The target is a GNAT superfamily N-acetyltransferase from Microlunatus.

Target sequence: MIEIRPAAAGETAALVDCHLACWREAYREYASEAYLANVSGGRSARISYWTTKIDNGRAPWLALDDGEVIGLADAGPTEDDDLRPGLELFMIYVRAAHWGAGVGHRLLEAAIGDQPASLWVLDGNDRAVGFYRRHGFRPDGARKLHPGFRRPIIRMIRGRS

Starting binder: MYDLEKLLKEIIKEALEILKKKGYKGPVDIFITEEGNLVIQPSPDVFVLVNIWLDDDDKLWYQFIRFTPSGKEIHYPPVIFKN

All structures and binding outcomes here are computer predictions rather than measurements.

Round 1 mutates the binder from N to S at position 51, I to H at 52, Q to Y at 63 and G to L at 71: predicted binding deteriorates sharply versus the reference, which is the best design so far and changes only when beaten. Binder G71 hydrogen-bonds to target Y49 through its backbone. L71 keeps that bond and presses a side chain against target Y49, W50, K53 and D74, while Y63 settles against target Y35 and V39. The added bulk may crowd the site, though no single mutation can be blamed.

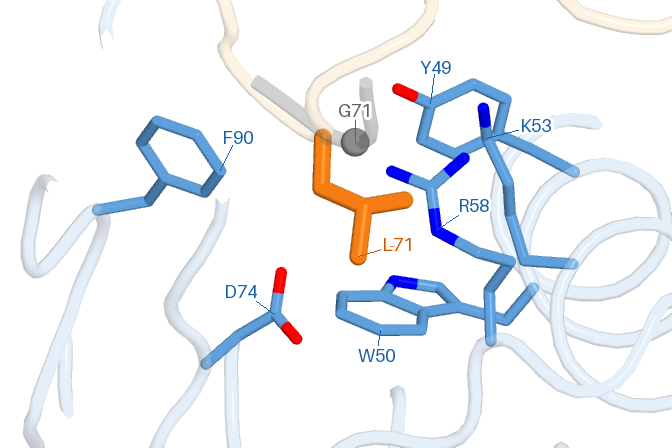
G to L at position 71 near target Y49, W50, K53 and D74, with the old side chain gray, the new one orange and target residues blue. These views use one predicted model apiece and draw its polar contacts as dashes; the text counts only contacts that most of the models share.

In round 2, the outcome of F to Y at position 47 and K to M at 72 is a large predicted loss, with no reliable pose. In the reference, binder K72 lies against target F90 and forms a salt bridge with target E88. Methionine can mimic lysine's greasy stem but lacks its charge, a plausible cost.

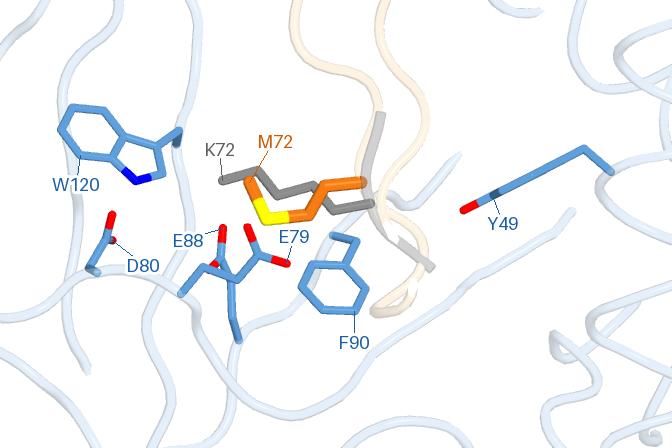
K to M at position 72, with target E79, E88 and F90.

Round 3 combines I to Q at position 52, I to R at 65, F to I at 67 and H to R at 75. The model says this greatly weakens the interface and cannot place the binder with certainty. Binder F67 had rested on target R46 and Y49, and isoleucine lacks its flat ring. The arginine at 65 could also repel target R46.

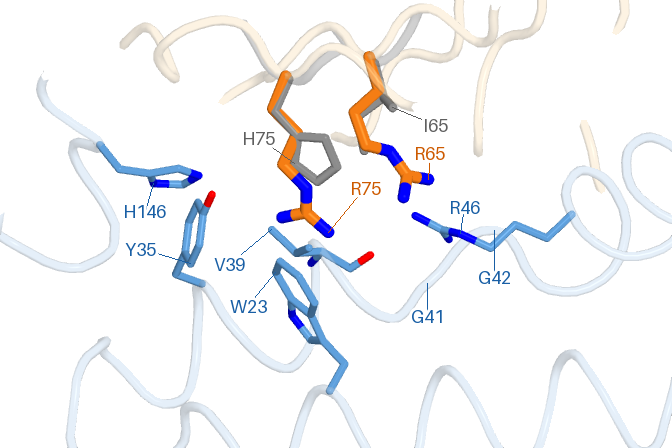
H to R at position 75 and I to R at 65, overlaid on the earlier pose near target W23 and R46.

Round 4 tries L to R at position 49, Q to N at 63, R to G at 66 and I to L at 74: predicted binding falls steeply, and the pose is uncertain. None of the original residues made much contact. An arginine near target R46 may be unwelcome, or glycine may loosen the binder's strand.

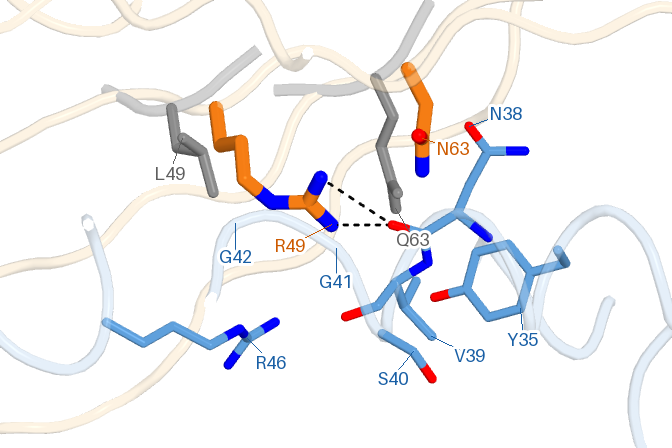
L to R at position 49 and Q to N at 63, with target Y35, N38 and R46.

In round 5, the outcome of E to D at position 35 and P to A at 69 is a predicted improvement, and this design becomes the reference. Binder E35 hydrogen-bonded to the side chain and backbone of target S44. The shorter D35 does the same and also bonds to the backbone of target R43, as suits a carboxylate near the start of a helix. In another binder loop, A69 only grazes target R58, where proline made a backbone hydrogen bond. Either mutation could supply the gain.

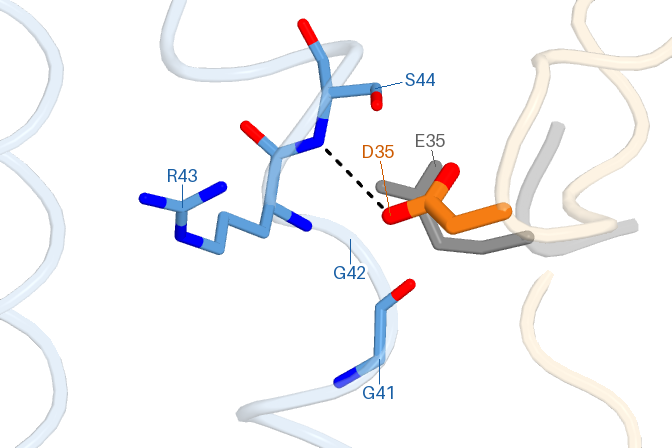
E to D at position 35, with target R43 and S44.

Round 6 brings N to H at position 37 and G to V at 71. The model says the interface weakens greatly. Binder H37 gains packing on target G41 and G42, and V71 pushes against target Y49, W50, K53, D74 and F90. Meanwhile, its neighbors S70 and K72 lose backbone hydrogen bonds to target R58 and Y49, respectively, suggesting that a side chain at 71 displaces this stretch of the binder.

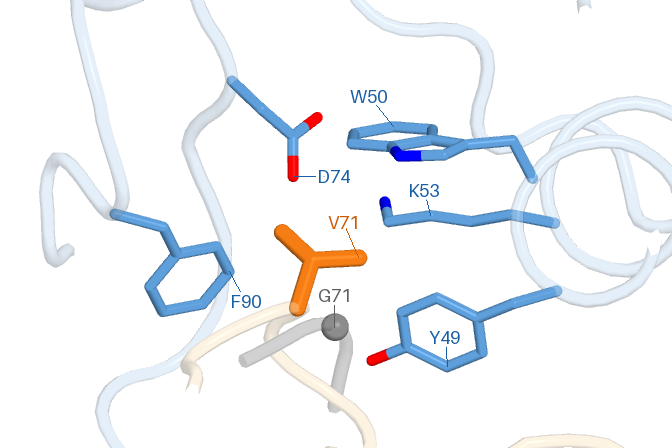
G to V at position 71, with target Y49, W50, K53 and F90.

Round 7 makes D to E at position 35, L to I at 49, F to I at 67 and G to L at 71: predicted binding drops far below the reference, without a dependable pose. Losing the ring at 67 and adding bulk at 71 both recur from earlier losses, making them the likelier causes.

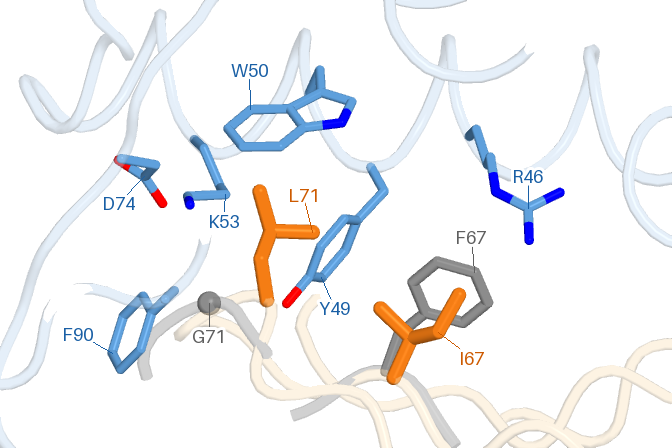
G to L at position 71 and F to I at 67, overlaid on the earlier pose near target R46, Y49 and W50.

In round 8, the outcome of F to W at position 47 and W to F at 53 is a large predicted loss. Binder W47 adds target S48 to the old contacts with A45 and Y49, while the smaller F53 keeps target N38 but lets go of Y35. Binder T68 and S70 also lose their hydrogen bonds to target E79, so the resized rings may shift the whole sheet.

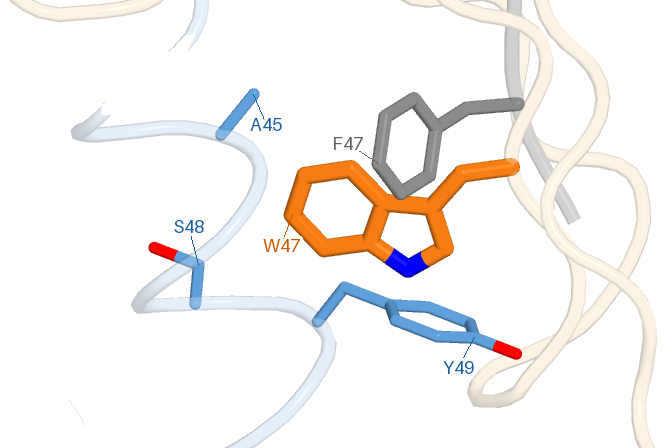
F to W at position 47, with target A45, S48 and Y49.

Round 9 tests I to T at position 52 and H to E at 75. The model says the interface is about as strong as before, so the reference stays. Binder position 52 only brushes target N38 either way. E75 replaces histidine's faint contacts with a hydrogen bond to target Y35, perhaps too exposed to water to add much.

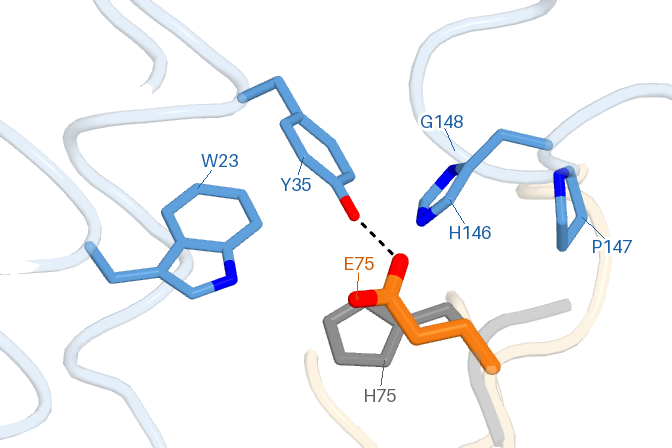
H to E at position 75, with target W23, Y35 and P147.

Round 10 introduces T to D at position 33, R to F at 66, T to G at 68 and H to Q at 75: predicted binding deteriorates markedly. Binder Q75 bonds to target Y35, and positions 33 and 66 remain peripheral. G68 keeps the backbone bond to target Y49 but loses threonine's hydrogen bond and packing with target E79, the clearest candidate for the cost.

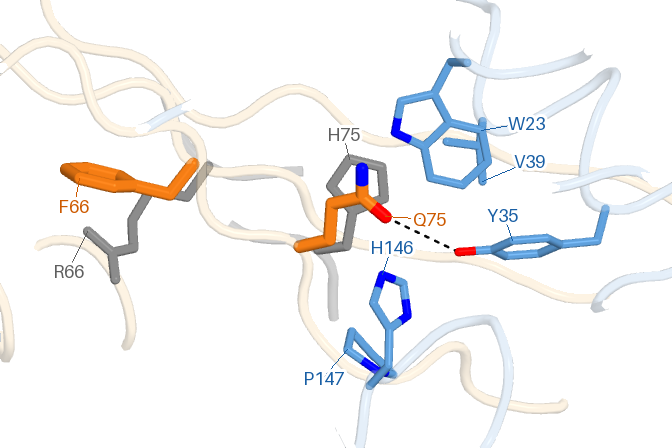
H to Q at position 75 and R to F at 66, with target W23, Y35 and H146.

In round 11, the outcome of W to Y at position 53 and T to I at 68 is a heavy predicted loss. Binder Y53 reaches target N38 but no longer Y35. I68 is branched like threonine, yet has no hydroxyl to offer target E79 and loses that contact. Both changes plausibly contribute.

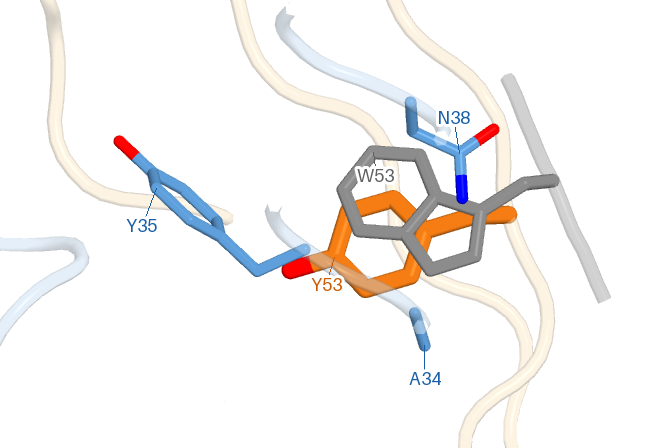
W to Y at position 53, with target Y35 and N38.

Round 12 pairs Q to V at position 63 with P to W at 77. The model says the interface weakens severely, leaving the pose in doubt. Valine cannot reproduce the hydrogen bond from binder Q63 to target Y35, and tryptophan may be too large where proline met target P147.

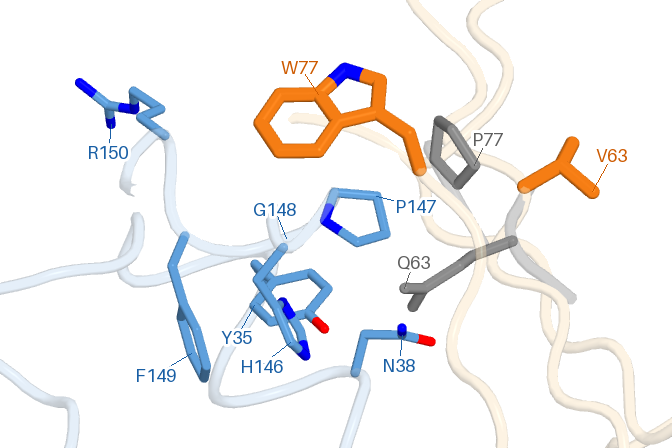
Q to V at position 63 and P to W at 77, overlaid on the earlier pose near target Y35 and P147.

Round 13 applies D to E at position 35, F to Y at 67, S to N at 70 and E to D at 73: predicted binding is much worse. Binder Y67 gains a hydrogen bond to target R46, and N70 gains packing on target P77 and F90. However, D73 loses glutamate's salt bridge to target R46, probably because it is too short to reach.

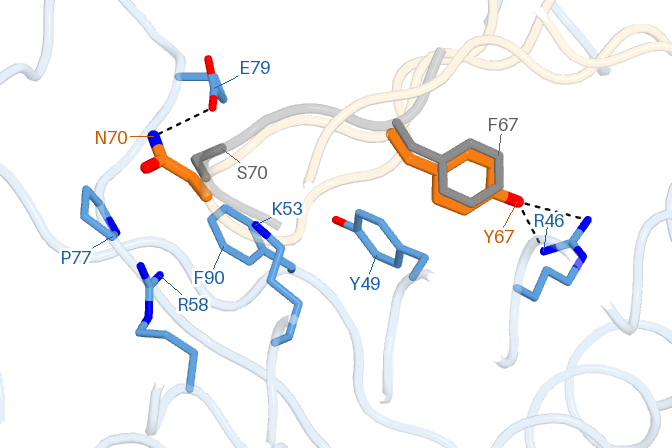
S to N at position 70 and F to Y at 67, with target R46, Y49, E79 and F90.

In round 14, the outcome of N to Q at position 51 and P to D at 77 is a predicted improvement, and both are carried forward. Binder N51 only skimmed target N38, whereas the longer Q51 lies against it and hydrogen-bonds to its side chain and backbone. Binder L49 also settles onto target A45, while D77 largely gives up proline's contact with target P147. The contacts point to position 51, although it is not tested alone.

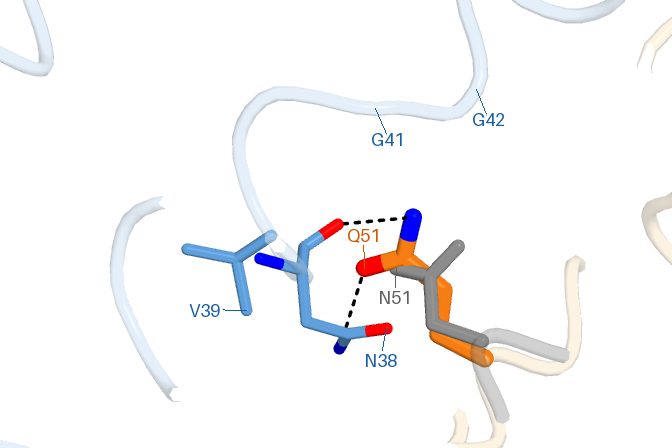
N to Q at position 51, with target N38, V39 and G41.

Round 15 uses T to L at position 68 and E to I at 73. The model says this substantially weakens the interface. Binder L68 still touches target E79 but loses the hydrogen bond to it, and I73 trades the salt bridge with target R46 for packing on Y49. Hydrophobic contact seems a poor replacement for partners to these charged residues.

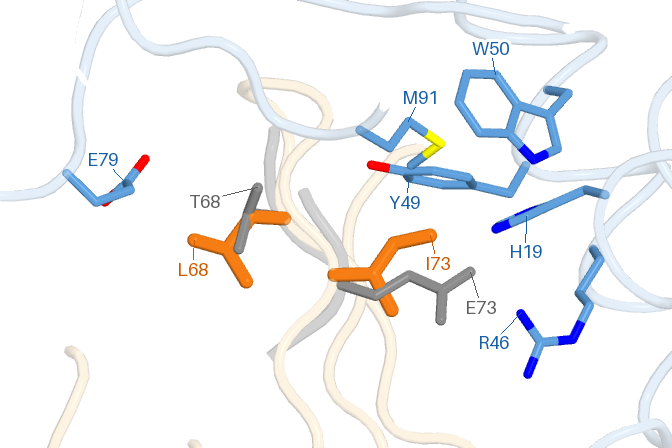
E to I at position 73 and T to L at 68, with target R46, Y49 and E79.

Round 16 changes E to V at position 73 and H to F at 75: predicted binding declines steeply. Binder F75 gains packing on target V39 and H146, but V73 makes no lasting contact, and binder G71 and K72 lose their backbone bonds to target Y49. The missing salt bridge to target R46 is again a likely cause.

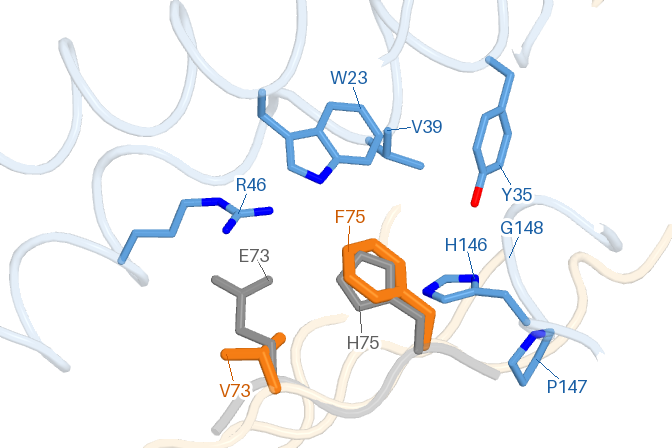
H to F at position 75 and E to V at 73, with target V39, R46 and H146.

In round 17, the outcome of D to N at position 35 and N to S at 37 is a large predicted loss. Binder N35 rests on target G41 and loses the hydrogen bonds to R43 and S44, while S37 drops a faint contact with target G42. Asparagine is nearly the same shape as aspartate, which suggests that the negative charge matters.

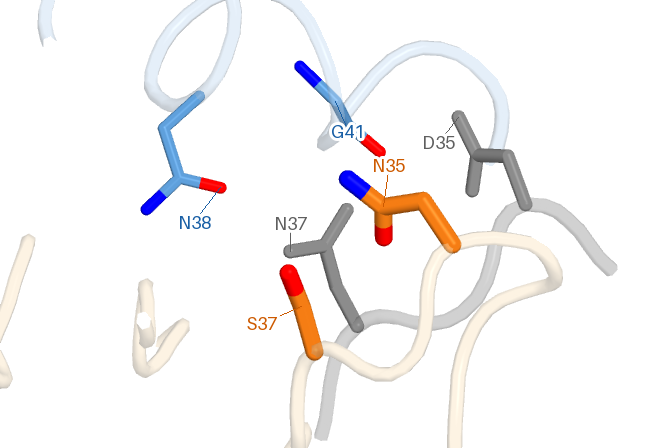
D to N at position 35 and N to S at 37, with the earlier binder overlaid on the new pose near target N38 and G41.

Round 18 combines D to E at position 35, F to L at 47, Q to L at 51 and I to L at 65. The model says this strengthens the interface, and it becomes the reference. Binder L51 exchanges hydrogen bonds with target N38 for packing on V39 and G41, and binder L49 meets target G42. E35 keeps hold of target S44, L47 touches target A45 and Y49 more lightly than phenylalanine did, and L65 remains marginal. A snugger nonpolar fit may explain the gain, but the mutations share the credit.

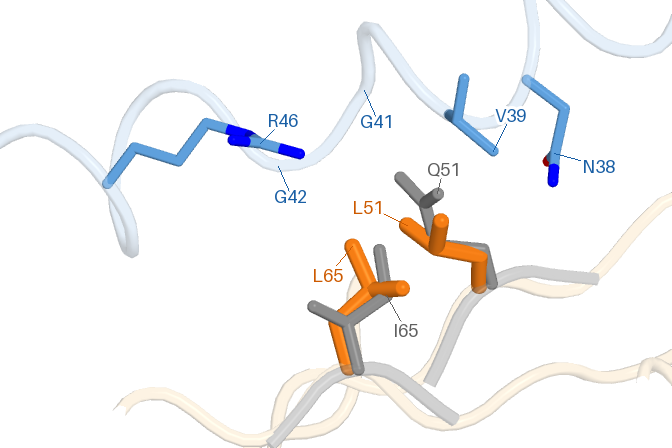
Q to L at position 51 and I to L at 65, with target V39, G41 and R46.

The round 18 design is the best overall, with a confidently modelled interface and far better predicted binding than the start. It carries L47, L51, L65, A69 and D77, with position 35 back at E.

Final binder: MYDLEKLLKEIIKEALEILKKKGYKGPVDIFITEEGNLVIQPSPDVLVLVLIWLDDDDKLWYQFLRFTASGKEIHYDPVIFKN

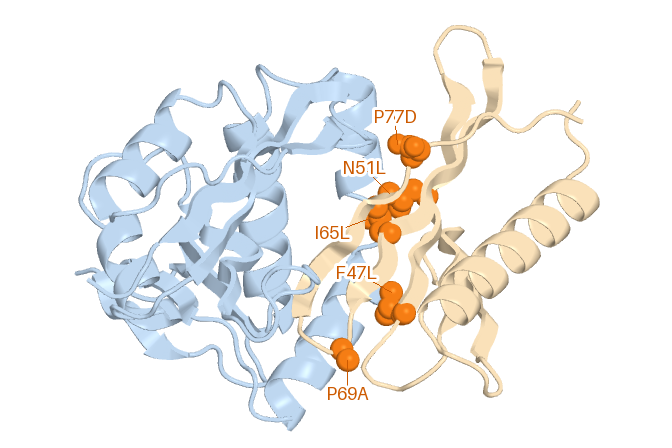
The final complex, with the target pale blue, the binder pale orange and side chains that differ from the start as orange spheres.

The predictions favor a binder that fits closely around target Y49 and pairs with the charges nearby, although every round changes several residues, so each preference is an inference. In the binder, that means an aromatic F67 against target R46 and Y49, a small G71, hydroxyls at T68 and S70 for target E79, a positive K72 for target E88, and the full reach of E73 for target R46. Binder position 35 favors an acid, D or E, at target S44. Along target Y35 to G42, the best design uses W53, a hydrogen-bonding Q63 and leucines at 49 and 51, where Q51 also appears in an improved design. Binder positions 47, 52, 69, 75 and 77 tolerate some substitutions. The predictions argue against bulk at 71, smaller rings at 53, and giving up the charges at 35, 72 and 73 or the hydroxyl at 68, even when extra packing appears in return.